# Shaping a Minibinder for a Stigmatella Receiver Domain

The target is a Stigmatella protein containing a response regulator receiver domain. Its binding site combines a helix face with a neighbouring loop.

Target sequence: MRTRPRVLVLNGSEDLLEVLSEVLEMAGFEVQTARIPDLERGRVDVRELFRSFEPRAVVFDLSLPYKRSWDFLQRVKALPEAQGRAFVITTANARAAAHLTGPDALELVLKPYDLAELTRRVAHAVDMPLDAEDAPRWGPDLRTH

Starting 63-residue binder: MVTEEEFDRFKNSRYYDLLKRIFRRYFRRLGVSEEEIDELFEEYIKYNFFEKGGIYLYFLFLQ

Backbone model:
């Protein structure tokens, strides 16, 4: 009965892929990861990844060089297989990502981010309530604002 | 407002174990001794928990 929402984590850093995968799995998500350079070079087929995994949300790291990263994000978002999926964008450059806000379930998370905050933002993006034991409580206190 | 009891629960969590593992792997690659790594981790995690109110992996964001 407990279907774990699927989350695809895309990042250039193997260490961040590992951390985010484990944190999100502990919070109740089913996670797959891929390195963005592997997708850009076609070493991993991004369309097949969407077809086989069917993620509810995608965590995408928008990083240097921003033009290349942005262009790739736009190509991914334009895929038929990516339609209807929530996008959570992590970046150090809020101005580069400023126009990504809107009704597309696109969420912006600025670096440096708190791991608990990222987890809450992913849960929000797929409309999933978090169990207090599944998510840490030591982040920014969004519920008091 | 985080408390010592919340920190003790955090130290017994899988999150603490994961963070310690990642921290050790990163600094071991830089040639830091295991004993020094553990001391640095404890200082880092306490600072984050009590002073920053969150867990931030600054060393990974700059890579």
């Amino acid at each position: 009965m407990r279907t774990r929402p699927r989350v695809l984590v895309l990042n250039g850093s193997e260490d961040l892929l590992e951390v985010l995968s484990e944190v999100l799995e502990m919070a109740g998500f089913e996670v797959q990861t891929a390195r963005i350079p592997d997708l850009e070079r076609g070493r991993v087929d991004v369309r097949e990844l969407f077809r086989s995994f069917e993620p509810r949300a995608v965590v995408f790291d928008l990083s240097l060089p921003y033009k290349r990263s942005w262009d790739f994000l736009q190509r991914v978002k334009a895929l038929p297989e990516a339609q209807g999926r929530a996008f959570v964008i992590t970046t150090a450059n809020a101005r580069a990502a400023a126009h990504l806000t809107g009704p597309d379930a696109l969420e912006l998370v600025l670096k440096p981010y708190d791991l608990a905050e990222l987890t809450r933002r992913v849960a929000h993006a797929v409309d999933m309530p978090l169990d207090a034991e599944d998510a840490p409580r030591w982040g920014p206190d969004l519920r008091t604002h | 407002m985080v408390t010592e009891e919340e920190f003790d629960r955090f130290k017994n969590s899988r999150y603490y174990d994961l963070l310690k593992r990642i921290f050790r792997r990163y600094f071991r690659r830089l040639g830091v001794s295991e004993e020094e790594i553990d001391e640095l981790f404890e200082e880092y995690i306490k600072y984050n928990f009590f002073e920053k109110g969150g867990i931030y992996l600054y060393f990974l964001f700059l890579q």

The target helix presents acidic Asp15, Glu18 and Glu22 beside nonpolar Leu16, Val19, Val23 and Met26, while the loop runs from Lys111 towards Leu115. All structures and binding outcomes here are computed predictions, not measurements. Each candidate carries binder substitutions and is compared with the reference, the best design so far.

## 1. R25N

Binder Arg25 forms salt bridges with target Asp15 and Glu18. Would R25N bind better or worse?

About the same, by prediction. Asn25 makes no steady contact, suggesting these bridges are dispensable.

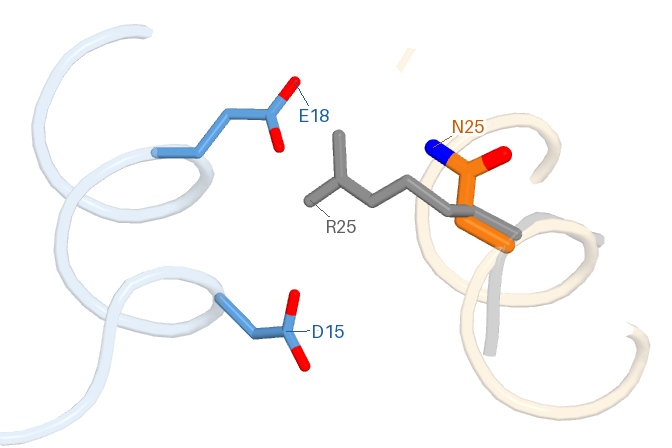
R25N beside target Asp15 and Glu18, with the old side chain gray, the new orange and target residues blue. Throughout, dashed lines are the polar contacts of just the one model drawn; the description keeps to bonds found in a majority of the models.

## 2. R14W

Binder Arg14 rests against target Met26. What would you expect R14W to do to binding?

Probably nothing, the modelling says. Trp14 reaches target Val23 and Met26, but binder Tyr15 trades Met26 for Leu115, so gains and losses may cancel.

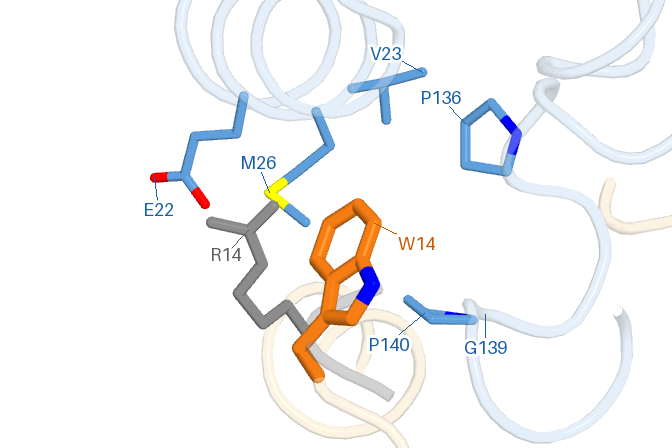
R14W near target Val23 and Met26.

## 3. I22L

Binder Ile22, in helix 2, meets target Glu18 and Val19. How would you characterise the effect of I22L?

Unfavourable: predicted binding suffers. The candidate cannot be placed reliably; perhaps leucine, branching farther from the backbone, fits this spot poorly.

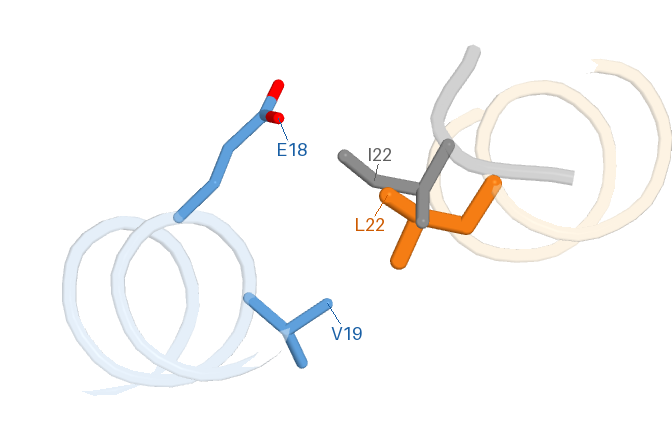
I22L beside target Glu18 and Val19.

## 4. F49N and L60V

Binder Phe49 touches target Trp138, and binder Leu60 touches target Asp15 and Leu16. Are F49N and L60V expected to increase affinity?

No; a decrease is expected. The bound arrangement is uncertain, and either smaller side chain could sacrifice packing.

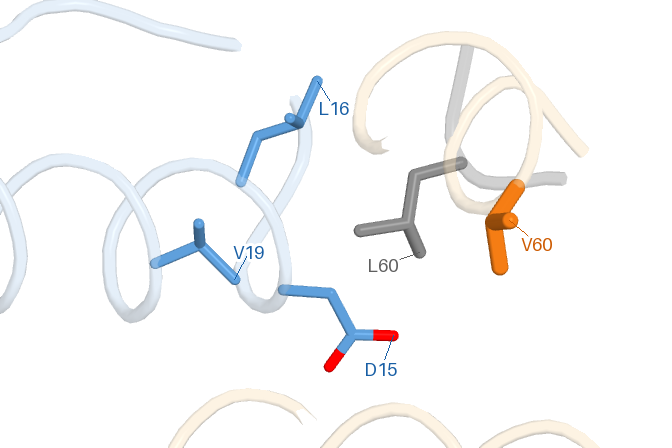
L60V overlaid on the reference pose near target Asp15, Leu16 and Val19.

## 5. R25G and Y56S

Binder Arg25 pairs with target Asp15 and Glu18; the binder's Tyr56 covers target Pro112, Tyr113 and Asp114. Do R25G and Y56S weaken or strengthen association?

They weaken it in the model, leaving no dependable pose. Glycine may loosen helix 2, or serine may cover the target loop poorly.

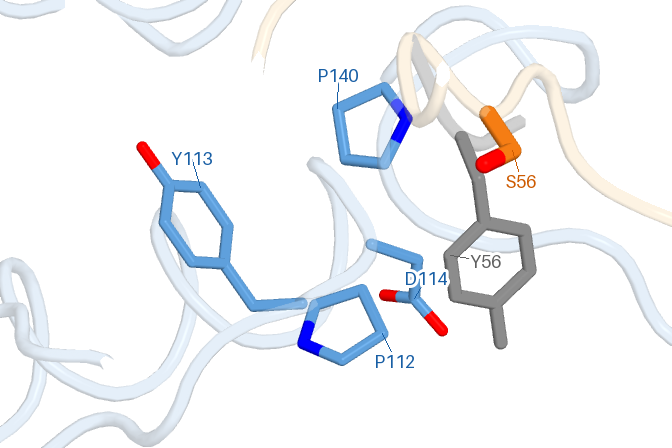
Y56S beside target Pro112, Tyr113 and Asp114.

## 6. Y15F, L18F, L19K and R29I

Along binder helix 2, Tyr15 contacts target Val23, Met26, Pro136 and Trp138; Leu18 meets target Glu22; Leu19 grazes target Leu115; and Arg29 bridges to target Asp15. Is binding worse or better with Y15F, L18F, L19K and R29I?

Far worse, by prediction, with contacts unresolved. A lost salt bridge or a newly buried charge could contribute, but neither is isolated.

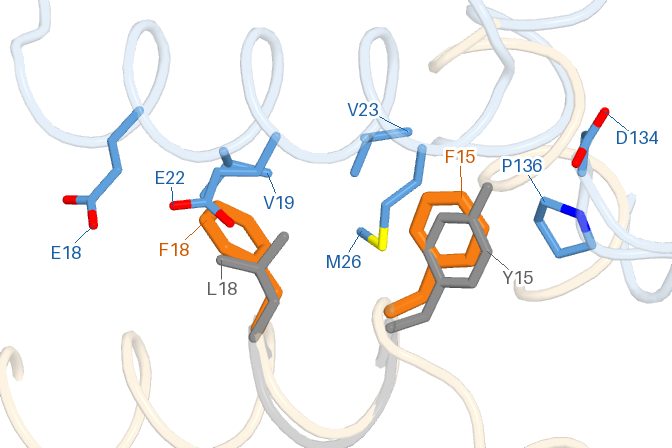
Y15F and L18F overlaid on the reference pose near target Glu22, Val23 and Met26.

## 7. F49P and I55N

Binder Phe49 and Ile55 touch target Trp138, and Ile55 makes backbone hydrogen bonds with target Asp114 and Leu115. Would F49P with I55N bind better or worse?

Worse, the calculation suggests, without settling on a placement. Proline might distort helix 3, while asparagine removes nonpolar surface.

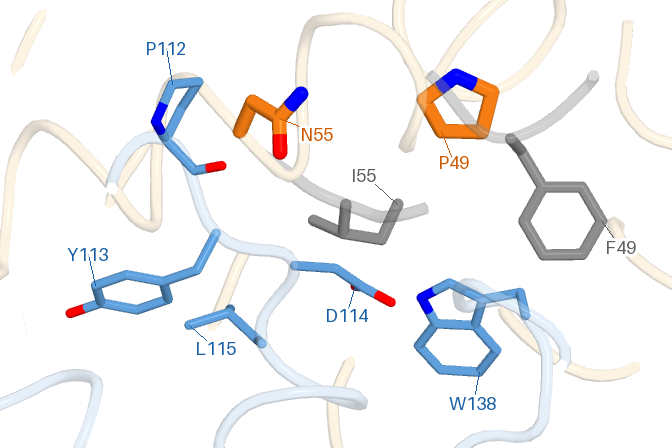
I55N and F49P overlaid on the reference pose near target Asp114, Leu115 and Trp138.

## 8. Y58H

In the binder's loop, Tyr58 leans on target Pro112. What should Y58H do to binding?

Probably nothing, as modelled. His58 keeps that contact, so a smaller ring seems sufficient, although binder Ile22 loses touch with target Glu18.

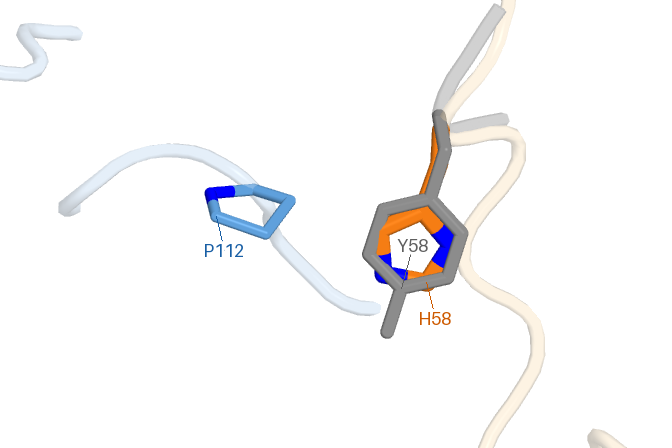
Y58H beside target Pro112.

## 9. R25G and L60H

Binder Arg25 bridges to target Asp15 and Glu18, while binder Leu60 lies against target Asp15 and Leu16. What effect do R25G and L60H have?

An unfavourable one: computed binding suffers, and the pose is unclear. Either a more flexible helix or a polar ring beside target Leu16 could be responsible.

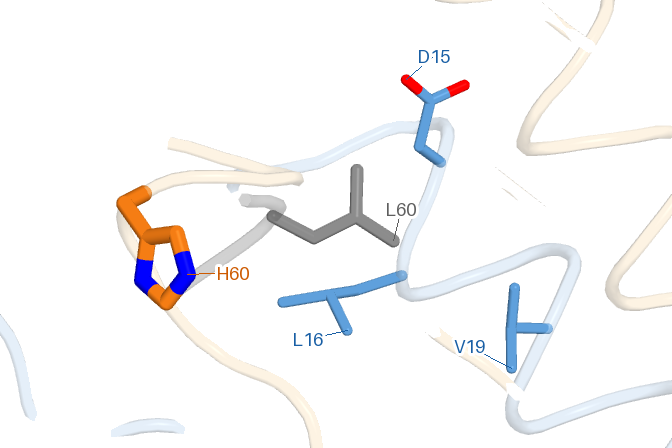
L60H overlaid on the reference pose near target Asp15, Leu16 and Val19.

## 10. I22V

Binder Ile22 sits against target Glu18 and Val19. Is I22V expected to increase affinity?

Yes, an increase is expected, and this candidate becomes the reference. Val22 contacts target Asp15 and Val19; binder Leu18 gains target Val19, and binder Ile55 gains packing against target Leu115. Unlike leucine, valine keeps isoleucine's branching while shedding a carbon, which may let the helix settle closer.

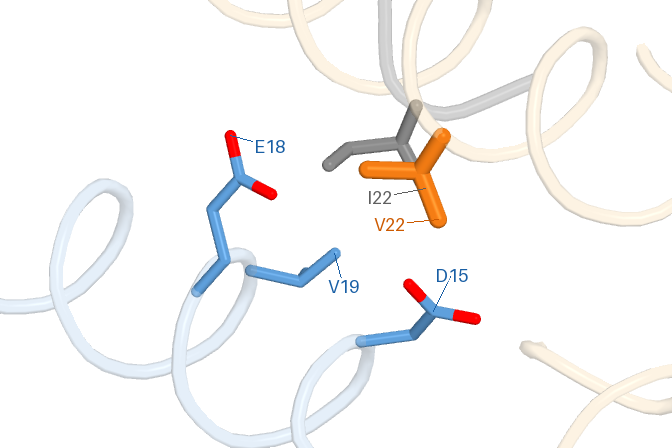
I22V beside target Asp15, Glu18 and Val19.

## 11. M1P and K46H

Neither the binder's terminal Met1 nor its helix 3 Lys46 steadily touches the target. Do M1P and K46H weaken or strengthen association?

They are predicted to weaken it. Neither replacement makes steady contact, so the contacts leave this unexplained.

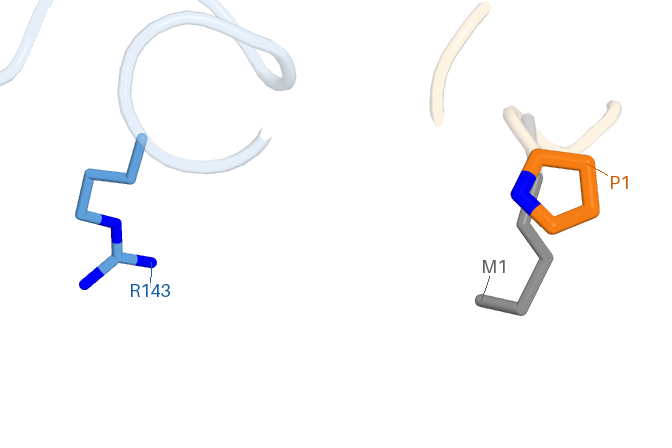
M1P with target Arg143.

## 12. R29K

Binder Arg29 forms a salt bridge with target Asp15. Is binding worse or better with R29K?

Worse, as computed. Lys29 keeps the charge but only brushes that aspartate, suggesting arginine's reach and forked tip matter.

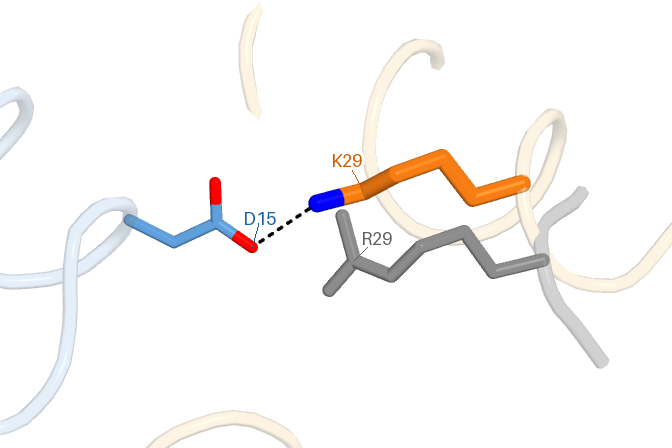
R29K beside target Asp15.

## 13. R14T and L18N

Binder Arg14 touches target Met26, and binder Leu18 now spans target Glu18, Val19 and Glu22. Would R14T with L18N bind better or worse?

Far worse, by prediction, and no trustworthy complex emerges. Asparagine may suit both the helix and target Val19 poorly, though threonine could contribute.

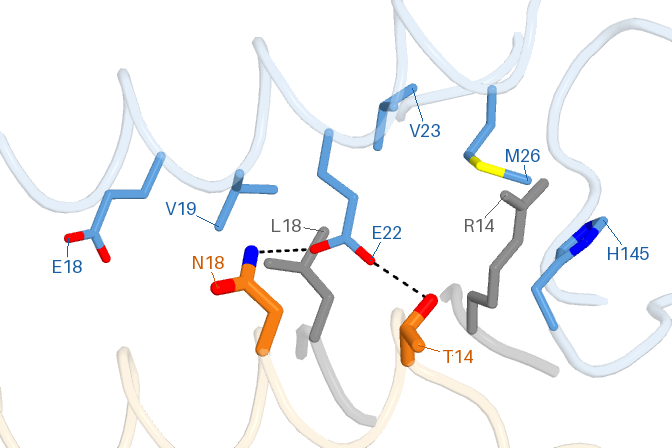
L18N and R14T near target Val19, Glu22 and Met26.

## 14. Y26V and L57K

Binder Tyr26 grazes target Asp15, while binder Leu57 nestles against target Val19 and Leu115. What would you expect from Y26V and L57K?

Much weaker predicted binding. The placement is uncertain, but burying lysine's charge is a plausible cost, alongside losing the tyrosine ring.

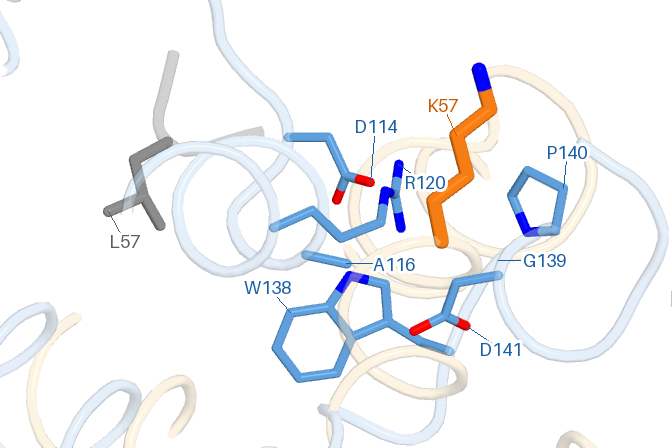
L57K overlaid on the reference pose, with target Asp114, Ala116 and Trp138.

## 15. G53L and I55A

Binder Gly53 skims target Gly139 and Pro140; binder Ile55 hydrogen-bonds to target Asp114 and Leu115 and touches Leu115 and Trp138. How would you characterise G53L with I55A?

Strongly unfavourable for modelled binding, with no reliable pose. Replacing glycine may strain the binder's loop, and alanine offers less packing surface.

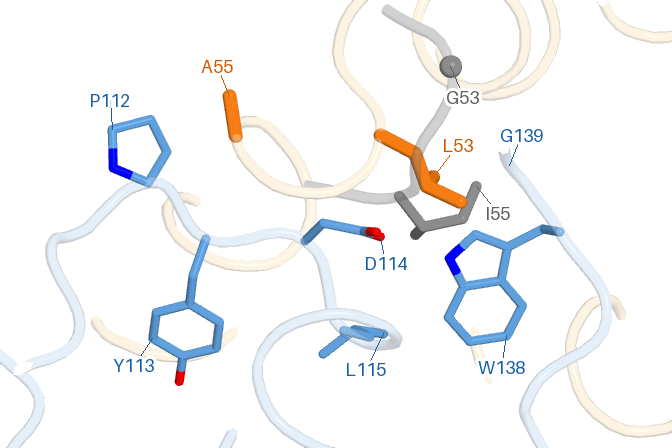
I55A and G53L overlaid on the reference pose near target Asp114, Leu115 and Trp138.

## 16. F49P

Binder Phe49, in helix 3, contacts target Trp138. Is F49P alone expected to increase affinity?

No; a decrease is expected. Pro49 has no steady contact, and binder Tyr15 loses target Trp138, which instead meets binder Val2 and Glu6. Proline may disturb the helix and its surroundings, beyond simply removing a ring.

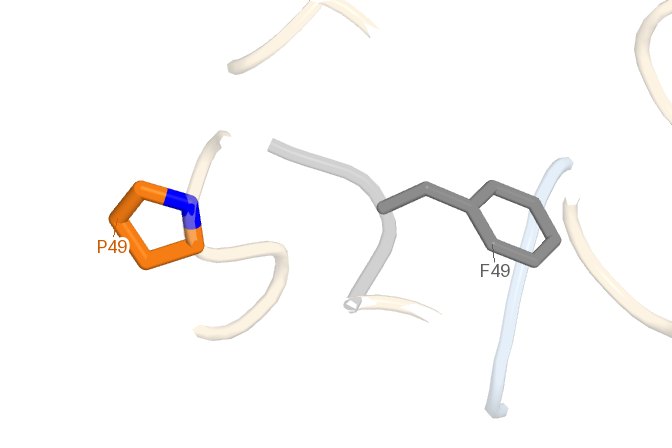
F49P with the old binder overlaid on the new pose and no target residue close enough to draw.

## 17. Y15K, V22T, G53S and L57D

On the binder, Tyr15 contacts target Val23, Met26, Pro136 and Trp138; Val22 meets target Asp15 and Val19; Gly53 skims target Gly139 and Pro140; and Leu57 touches target Val19 and Leu115. Do Y15K, V22T, G53S and L57D weaken or strengthen association?

They greatly weaken predicted association, leaving the geometry unresolved. Charges facing nonpolar patches are a likely cause, though none can be singled out.

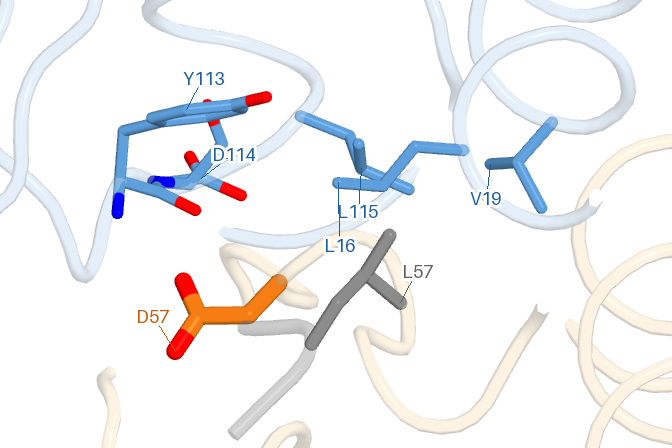
L57D overlaid on the reference pose near target Leu16, Val19 and Leu115.

## 18. E6D and Y15L

Binder Glu6, in helix 1, lacks steady contacts, while binder Tyr15 touches target Val23, Met26, Pro136 and Trp138. Is binding worse or better with E6D and Y15L?

Better, by prediction, and both enter the reference. Asp6 makes no steady contact, Leu15 keeps only target Val23 and Met26, and binder Leu19 gains target Val19. Leucine may let the helices fit more closely, although E6D could contribute.

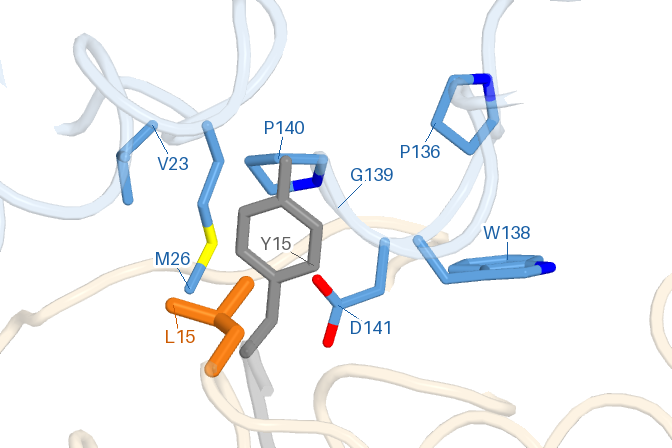
Y15L with target Val23, Met26, Pro136 and Trp138.

## 19. F10Y, R14P, F49I and F61M

Binder Phe10 grazes target Trp138, which binder Phe49 also contacts. Binder Arg14 now bridges to target Glu22, and binder Phe61 lies among target Leu16, Lys111, Pro112 and Tyr113. Would a candidate with F10Y, R14P, F49I and F61M bind better or worse?

Better in the model, so all four are kept. Met61 retains phenylalanine's partners, Pro14 brushes target Met26, and Tyr10 and Ile49 lack steady contacts; binder Leu18 loses target Val19. Flexible methionine might fit better, or proline might steady the start of helix 2, but the contacts do not explain the gain.

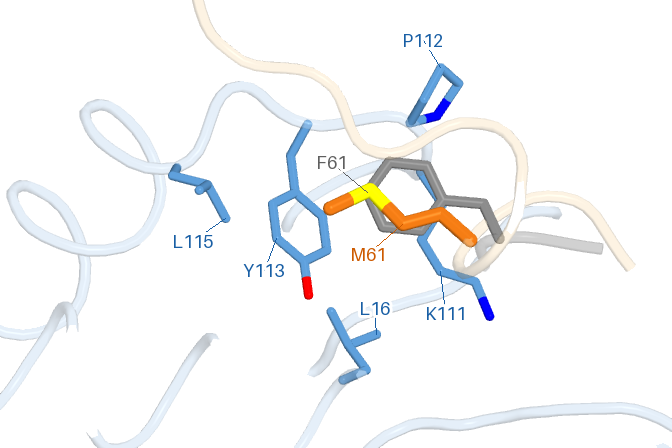
F61M among target Leu16, Lys111, Pro112 and Tyr113.

## What the predictions favour

Candidate 19 is the best overall, with far better predicted binding than the start and a confidently modelled interface. It carries E6D, F10Y, R14P, Y15L, I22V, F49I and F61M.

Final sequence: MVTEEDFDRYKNSPLYDLLKRVFRRYFRRLGVSEEEIDELFEEYIKYNIFEKGGIYLYFLMLQ

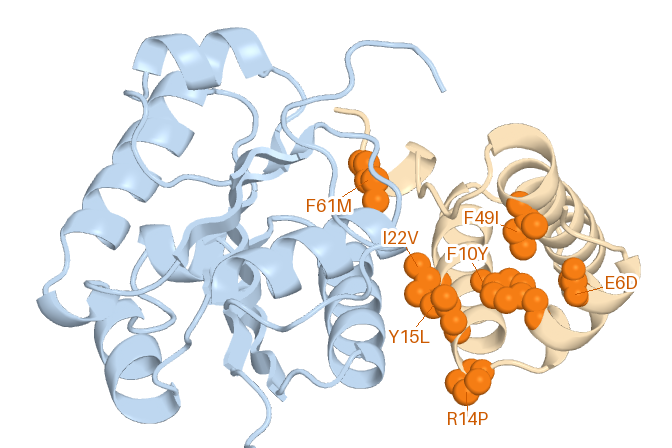
The final complex, with the target pale blue, the binder pale orange and side chains changed from the start as orange spheres.

On binder helix 2, the predictions favour compact valine at 22 against target Val19, with leucines at 15, 18 and 19. Binder arginines 21, 25 and 29 face target Asp15 and Glu18; position 29 prefers arginine to lysine, whereas 25 tolerates asparagine.

In the binder's loop, the favoured design keeps Ile55's backbone bonds to target Asp114 and Leu115, rings at 56 and 58 against target Pro112, and nonpolar side chains at 57, 60 and 61. Packing against target Trp138 appears dispensable.

The predictions argue against leucine at binder position 22 and proline at 49. More tentatively, since these substitutions come in groups, they also disfavour charges at 15, 19 and 57, glycine at 25, and smaller or more polar replacements at 18, 55, 56 and 60.